Student: The target is the vacuolar H+-transporting two-sector ATPase F subunit from bacteria: MDFYVIGDEHMVLGFGLVGIPGTIVSSGDQMLDEIKSVIEKNVKIIMVNERIADSVRDKIETMILKMDFPLVIEIPDRNGPLPDRKSLRELLKSSIGFSL

The starting antibody Fv is: VH: DVQLQESGPSLVKPSQTLSLTCSVTGDSVTNYFWSWIRKFPGNRLEYMGYVYSSGIAIYNPSLKSRISITRDTSKNQYYLDLNSVTTEDTATYYCANYSGDYWGQGTLVTVSA VL: DIVLTQSPATLSVTPGNSVSLSCRASQSIDSSLHWYQQKSHESPRLLIKFANQLLSGIPSRFSGSGSGTDFTLSINSVETEDFGMYFCQQRSNDHSTFGGGTKLEIK

Here is the predicted structure of the unmutated complex.
């Protein structure tokens, strides 16, 4: 699988509508714990809620140090409730220049 | 299809170092974060620590002065070393990945004179 | 250390009946509580992560609830394969701990 979502219920359910699996978390420490588990799924991109990630950003960077994948991408709350495939493609293009 | 198997001595004398190996098959040891957990007589479980893919290890504070968790990617193995053991270290030792999806079968290690 | 207290220590149940197992934390761990089953002569098996998120392949008769300090594992209509030990684990920080376990046995 190429994508995984770790965020609040709204974000996880929203991306779930386009078939992207995810885990609901409520704190930065829960996010860190789940990232460690999700790395084992060999995904390429982990999308994390920016608000929740804010307090643990440095720890996330340490965790993925020396890894080519996954990429961890922070998604602001205002970007993402109810994405569709076109919306996801546009978000990735605008956020990181990802070529689809 | 990931499988884990603990190996090492079943009997260790007090004050020696307990050394265990976890052999990983079905996937690369570099794709996981790896844990050691032990179960004492009486069914109490203790989380001993884990190691990142980078090799950075995080230990239980009660053990940090005498524990080491390392790995060897060329052998697809990771290791537990516990120094200066006492009879209180008698337990069944499990290797597991961080998420807890895969566990070894466990190996009983007895510490006695 | 965050202490997890599981109760009861032993729970006897007739197959077909429903049960609830308790795990209480010595301080708030939000939802960072995970449930394992361990049958005799087997390794632990993860059932539920983050208090209430059932893993794929685990029967729907298992469910979890709670947050903060009080957590419950529920088994609706216990089957004979469900007997064994049940442990809770917290991972709210880098020093994970386990509860003392509840033995589920046939009445």
């Amino acid at each position: 699988m190429d994508f995984y979502v770790i965020g609040d219920e709204h974000m996880v359910l929203g991306f779930g509508l386009v078939g992207i699996p995810g885990t609901i978390v409520s704190s930065g420490d829960q996010m860190l714990d789940e990232i460690k588990s999700v790395i084992e799924k060999n995904v390429k991109i982990i999308m994390v809620n920016e608000r929740i990630a804010d307090s643990v950003r440095d720890k996330i960077e340490t965790m993925i140090l020396k890894m080519d994948f996954p990429l961890v991408i922070e998604i602001p709350d205002r970007n993402g409730p109810l994405p569709d495939r076109k919306s996801l493609r546009e978000l990735l293009k605008s956020s990181i220049g990802f070529s689809l | 299809d990931v499988q884990l198997q603990e190996s090492g001595p079943s009997l260790v004398k007090p004050s020696q170092t307990l050394s265990l190996t976890c052999s990983v098959t079905g996937d690369s040891v570099t794709n996981y974060f790896w844990s050691w957990i032990r179960k004492f007589p009486g069914n109490r479980l203790e989380y001993m620590g884990y190691v990142y893919s980078s090799g950075i290890a995080i230990y239980n504070p009660s053990l940090k002065s005498r524990i080491s968790i390392t790995r060897d990617t060329s052998k697809n193995q990771y290791y537990l070393d516990l120094n200066s053991v006492t009879t209180e270290d008698t337990a069944t030792y499990y290797c597991a990945n961080y998420s807890g999806d895969y566990w070894g079968q466990g190996t009983l290690v007895t510490v006695s004179a | 250390d965050i202490v997890l207290t599981q109760s009861p220590a032993t729970l006897s149940v007739t197959p077909g009946n429903s049960v609830s197992l308790s795990c209480r934390a010595s301080q708030s761990i939000d939802s960072s509580l995970h449930w394992y089953q361990q049958k005799s002569h087997e390794s632990p098996r993860l059932l539920i992560k983050f208090a209430n998120q059932l893993l794929s392949g685990i029967p729907s008769r298992f469910s979890g609830s709670g947050s903060g300090t009080d957590f419950t594992l529920s088994i609706n209509s216990v089957e004979t394969e469900d007997f064994g030990m049940y442990f809770c684990q917290q991972r709210s920080n880098d020093h994970s701990t386990f509860g003392g376990g509840t033995k589920l046995e046939i009445k």

All structures and changes in binding here come from prediction, not measurement.

What does H:F33W do?

Tutor: With each chain numbered sequentially, H: and L: marking the heavy and light chains and target residues unprefixed, H:Phe33 in CDR-H1 rests against Lys36, Ile39 and Met63. The predicted effect is strongly negative. No reliable pose emerges, possibly because tryptophan is too bulky for this patch. The starting design remains the reference, our best so far.

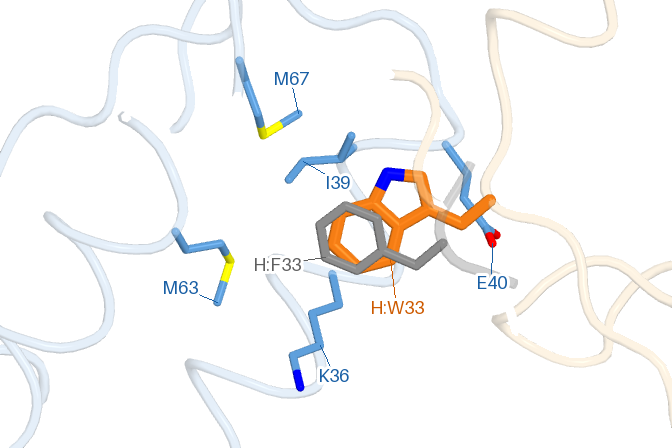
H:F33W near Lys36, Ile39 and Met63, with the old side chain gray, the new one orange and target residues blue. Dashes in these pictures mark polar contacts in a single prediction; the text goes by what most predictions agree on, which may be fewer bonds.

Student: What about H:S99W, in CDR-H3?

Tutor: H:Ser99 lies against Ser37 and hydrogen-bonds to Glu40. This mutant shows a large predicted loss and cannot be placed with confidence. Tryptophan removes the hydroxyl and probably crowds the target helix.

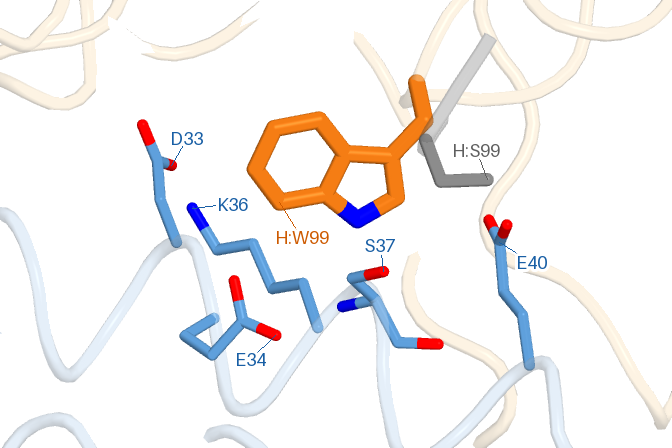
H:S99W beside target Ser37 and Glu40.

Student: How does H:F33Y + H:Y98K fare?

Tutor: H:Phe33 covers Lys36, Ile39 and Met63. H:Tyr98, in CDR-H3, leans on Asp33 and Lys36, hydrogen-bonds to Asp33 and reaches Glu40 through its backbone. The pair is far inferior by the score, with no dependable pose. Burying a new hydroxyl or putting a positive charge near Lys36 could be costly, but neither replacement is isolated.

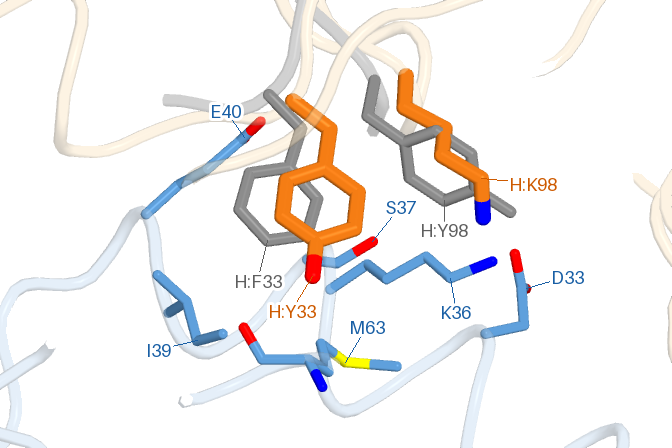
H:F33Y + H:Y98K laid onto the earlier design's pose, near target Asp33, Lys36 and Ile39.

Student: And H:F33H, with a smaller ring?

Tutor: Again the phenylalanine on Lys36, Ile39 and Met63 is replaced. The modelled interface deteriorates sharply, leaving the pose uncertain. Together with the tryptophan result, this suggests that the patch prefers a nonpolar ring of phenylalanine's size.

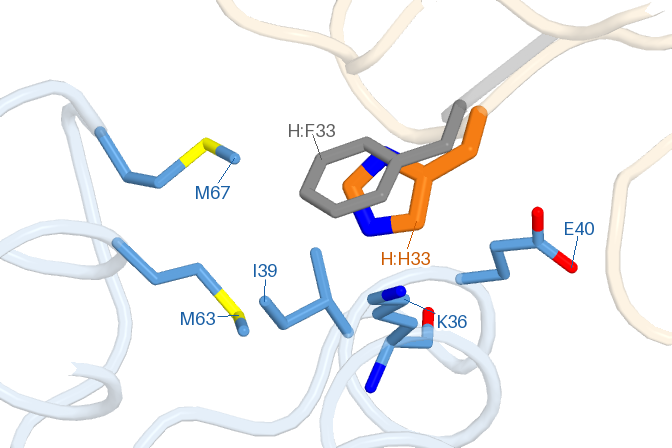
H:F33H facing target Lys36, Ile39 and Met63.

Student: What happens with H:S54F + H:S99H?

Tutor: H:Ser54 in CDR-H2 only grazes Leu65, while H:Ser99 meets Ser37 and Glu40. The combination is predicted to be highly deleterious, and no clear binding mode appears. A ring at H:99 may again be too large, though the new phenylalanine could also contribute.

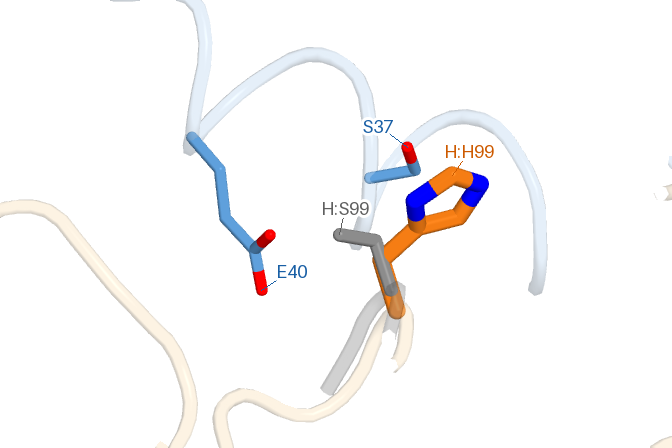
H:S99H with target Ser37 and Glu40.

Student: On the light chain, what does L:Q53T + L:D94S do?

Tutor: L:Gln53 in CDR-L2 hydrogen-bonds to the Ile24 backbone, and L:Asp94 in CDR-L3 forms a salt bridge with Lys36. The mutant is predicted to be neutral, so the reference stays. Neither new residue keeps a consistent contact, which suggests those polar links add little, perhaps because water serves nearly as well.

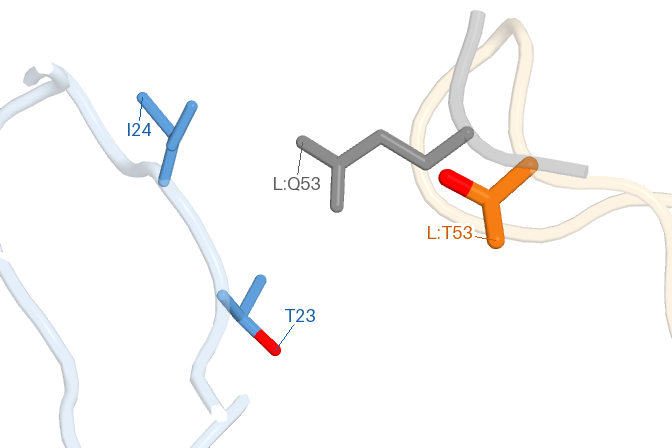
L:Q53T near target Thr23 and Ile24.

Student: What about H:Y98A?

Tutor: This removes the ring lying on Asp33 and Lys36, along with its hydrogen bond to Asp33. A large predicted loss follows, and the pose is unresolved. A methyl group may leave too much empty space against the helix.

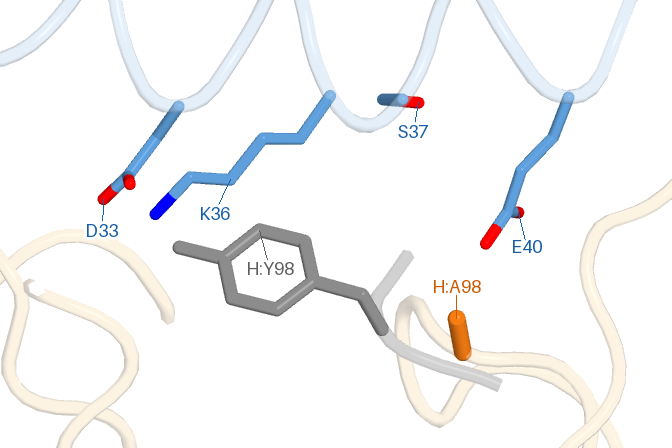
H:Y98A beside target Asp33 and Lys36.

Student: And H:Y98W?

Tutor: The same tyrosine contacts with Asp33, Lys36 and Glu40 are at stake. By the score the mutant is about equal, and it is not kept. Tryptophan preserves them and adds a hydrogen bond to the Asp33 backbone. L:His34 also bonds to Asp33, while H:Tyr50 and L:Asp94 lose their polar links to Lys36, so the changes may cancel.

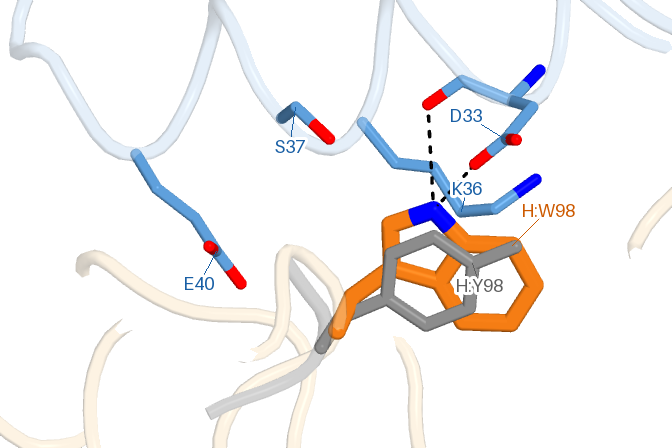
H:Y98W with target Asp33, Lys36 and Glu40.

Student: What does H:A57R do?

Tutor: H:Ala57 sits in CDR-H2 without any lasting target contact. The modelled interface improves greatly, and this mutant becomes the reference. Arginine makes no stable contact either. Elsewhere, H:Asp27 hydrogen-bonds to Asn42, L:Lys49 bonds to Tyr4 and rests on Thr23, and H:Asp101 no longer sits close to the similarly charged Glu40. Added positive charge might suit this acidic surface from a distance, but direct contacts do not explain the gain.

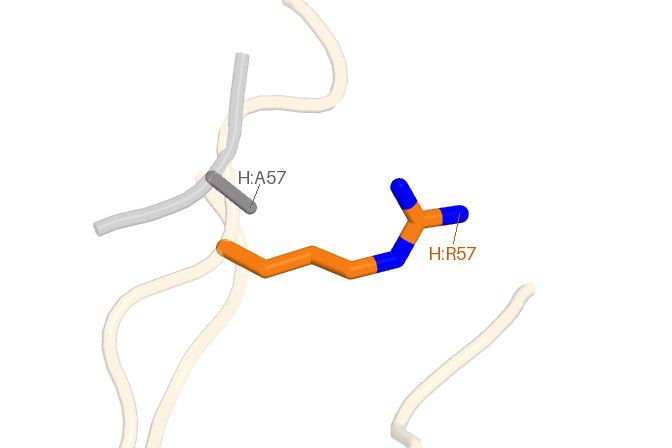
H:A57R, with no target residue near enough to draw.

Student: From there, how does H:D101T fare?

Tutor: H:Asp101 in CDR-H3 now forms a salt bridge with Lys41. The predicted effect is strongly negative. Threonine merely brushes Glu40, the H:Phe33 backbone loses its bond to Glu40, and L:Lys49 loses its Tyr4 bond and Thr23 packing. The aspartate may help seat the loop and, through it, the wider interface.

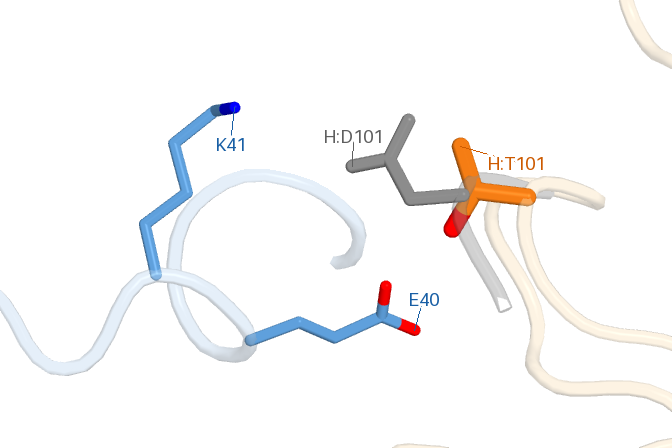
H:D101T near target Glu40 and Lys41.

Student: What about H:D27S + H:Y98K?

Tutor: H:Asp27 in CDR-H1 hydrogen-bonds to Asn42, and H:Tyr98 engages Asp33, Lys36 and Glu40. This mutant is far inferior by the score and has no trustworthy pose. Both pairs containing H:Y98K fare badly, which casts suspicion on the lysine without isolating it.

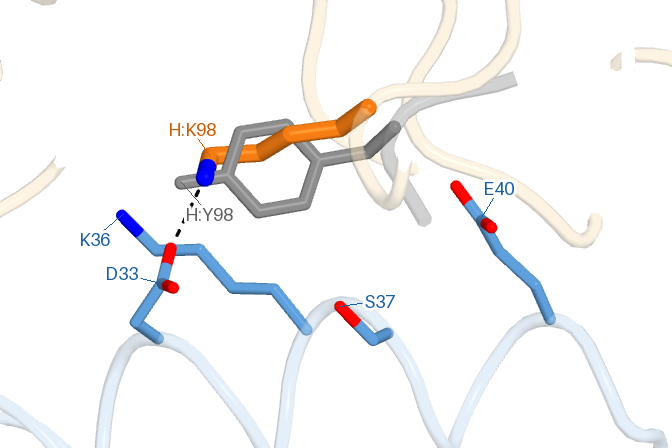
H:Y98K beside target Asp33, Lys36 and Glu40.

Student: And the framework replacement L:K49Q?

Tutor: L:Lys49 pairs with Glu34, hydrogen-bonds to Tyr4 and Thr23, and lies against Thr23. Predicted binding is essentially unchanged, so the reference keeps lysine. Glutamine only skims Ser37. Bonds from H:Asp27 to Asn42 and L:Ser31 to Gln30 also vanish, but H:Tyr52 meets Thr62 and H:Ser99 bonds to Ser37, possibly compensating.

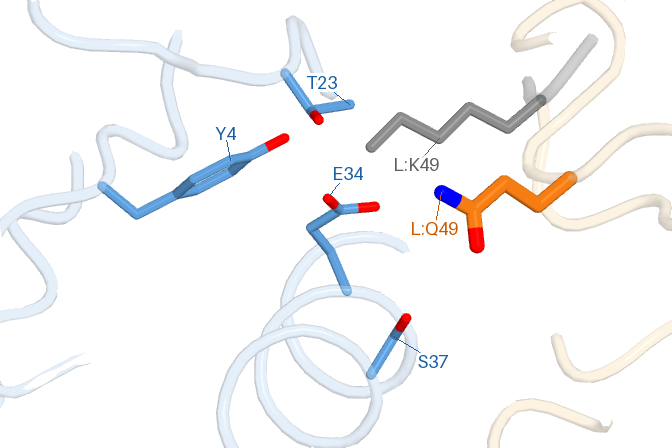
L:K49Q among target Tyr4, Thr23, Glu34 and Ser37.

Student: What happens with L:S32G?

Tutor: L:Ser32 in CDR-L1 makes only glancing contact with Gln30. There is a predicted gain, and the replacement joins the reference. Glycine touches Gln30 just as lightly, but the L:Asn93 backbone now hydrogen-bonds to Asp29, while bonds from H:Asp27 to Asn42 and L:Arg91 to Ser37 disappear. Extra room or flexibility may let the light-chain loops settle differently.

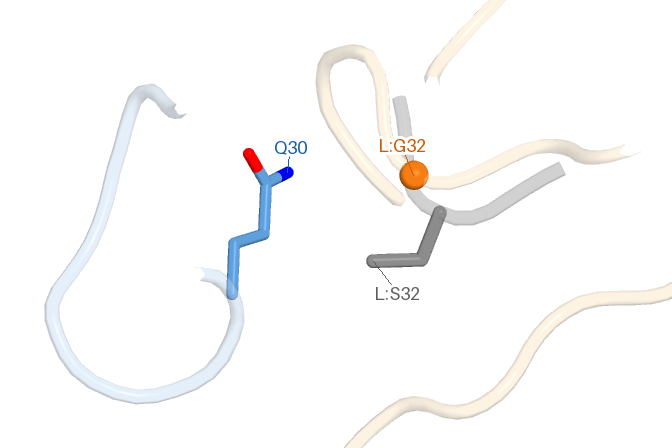
L:S32G next to target Gln30.

Student: How about H:V29I + H:S54E?

Tutor: Neither H:Val29 in CDR-H1 nor H:Ser54 consistently touches the target in this reference. The pair is predicted to be beneficial, and both are carried forward. The new residues also lack steady contacts, but H:Asn31 gains a hydrogen bond to Asn42 and H:Tyr52 shifts from Met63 to Met67. The loops may be subtly repositioned, and neither replacement can be credited alone.

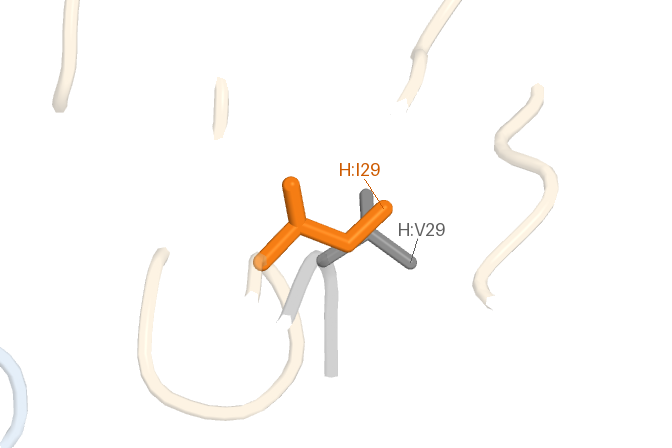
H:V29I, with no target residue within drawing range.

Student: What does H:Y50D do?

Tutor: H:Tyr50 in CDR-H2 now only grazes Lys36. The modelled interface deteriorates severely. Aspartate finds no regular partner, H:Tyr52 swings from Met67 to Lys36, and the recently gained bonds to Asn42 and Asp29 are lost. The ring probably supports neighbouring binder residues in a way that a short, charged side chain cannot.

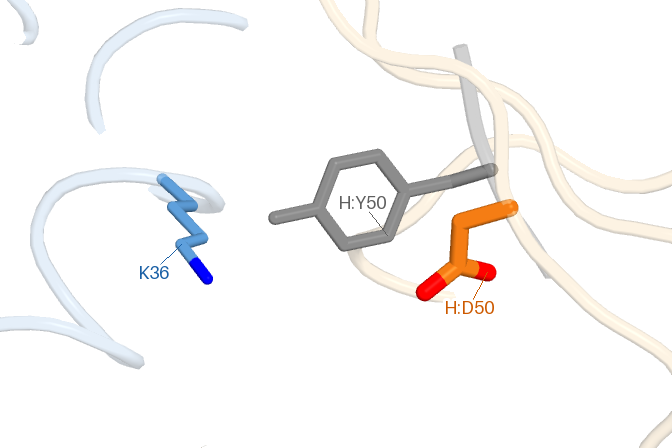
H:Y50D near target Lys36.

Student: And H:D101E?

Tutor: In the current reference, H:Asp101 scarcely reaches Lys41. The predicted effect is negative. Glutamate forms a salt bridge with Lys41, but the H:Ser99 backbone loses its hydrogen bond to Glu40. Considering threonine too, both the charge and the short length of aspartate may matter for positioning CDR-H3.

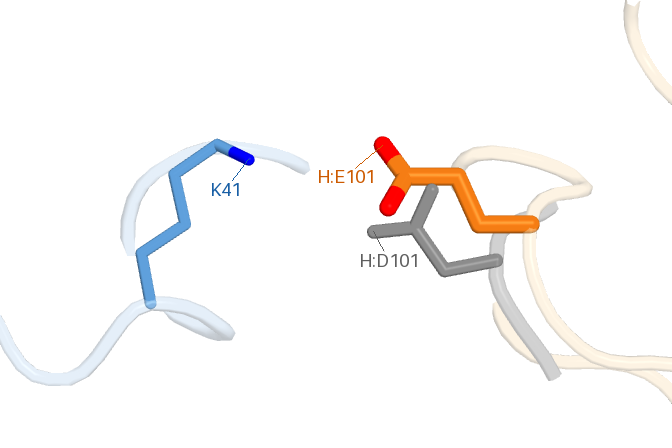
H:D101E beside target Lys41.

Student: What about H:Y98T?

Tutor: H:Tyr98 now covers and hydrogen-bonds to both Asp33 and Lys36, with its backbone bonded to Glu40. The mutant is about level by the score and is not adopted. Threonine just brushes Lys36, while H:Asn31 moves from Asn42 to Met67 and H:Tyr52 returns to Met63. A ring is evidently not essential here. Those shifts may compensate, and the contrast with alanine could reflect either threonine's larger, polar side chain or the changed reference.

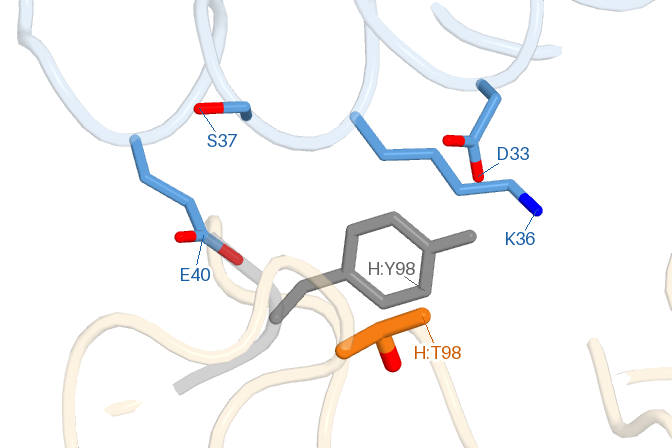
H:Y98T with target Asp33, Lys36 and Glu40.

Student: How does H:Y52F fare?

Tutor: H:Tyr52 in CDR-H2 rests on Met67. The replacement is predicted to be neutral, leaving the reference as it is. Phenylalanine keeps that contact, while H:Asn31 trades Asn42 for Met67. The ring seems sufficient against methionine without the hydroxyl.

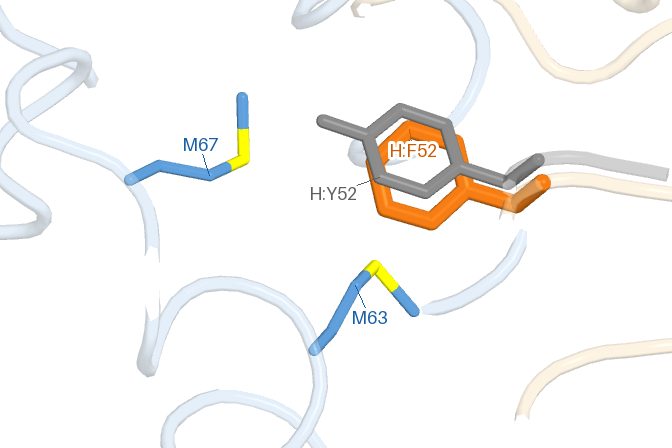
H:Y52F near target Met63 and Met67.

Student: Which design is best overall?

Tutor: It carries H:V29I + H:S54E + H:A57R + L:S32G, with a large predicted gain over the start and a confidently modelled interface. Its sequence is: VH: DVQLQESGPSLVKPSQTLSLTCSVTGDSITNYFWSWIRKFPGNRLEYMGYVYSEGIRIYNPSLKSRISITRDTSKNQYYLDLNSVTTEDTATYYCANYSGDYWGQGTLVTVSA VL: DIVLTQSPATLSVTPGNSVSLSCRASQSIDSGLHWYQQKSHESPRLLIKFANQLLSGIPSRFSGSGSGTDFTLSINSVETEDFGMYFCQQRSNDHSTFGGGTKLEIK

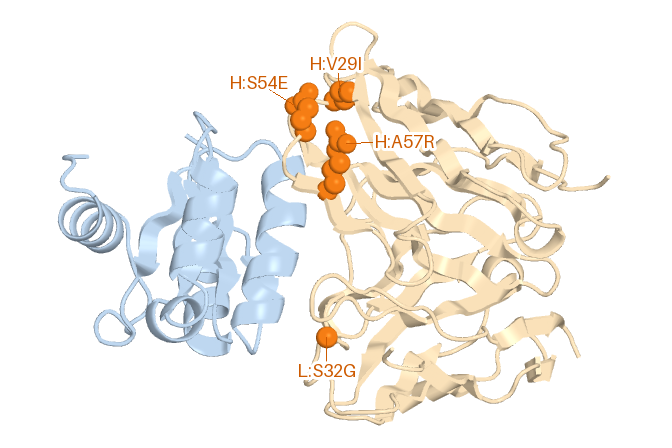
The whole final complex, with the target pale blue, the binder pale orange and side chains differing from the start as orange spheres.

Student: So what does this target want from a binder?

Tutor: The predictions favor a close fit to the helix bearing Asp33, Lys36, Ser37 and Glu40. That means phenylalanine at H:33 against Lys36 and Ile39, small polar H:Asn97 and H:Ser99 bonding to Glu40 with H:Tyr32 alongside, and positive L:Arg91 paired with Asp33. H:98 accepts tyrosine, tryptophan or threonine, all capable of hydrogen bonding, in the backgrounds tried.

Around that core, L:Phe50 covers Thr23, Val25, Gln30 and Glu34, and either tyrosine or phenylalanine at H:52 suits Met67. The polar contacts of L:Lys49, L:Gln53 and L:Asp94 appear more replaceable, whereas H:Tyr50 and H:Asp101 are best kept despite their light contact.

The predictions disfavor tryptophan or histidine at H:33, bulk at H:99, and alanine or probably lysine at H:98. They favor preserving the core and adjusting nearby loop positions that hardly touch the target themselves.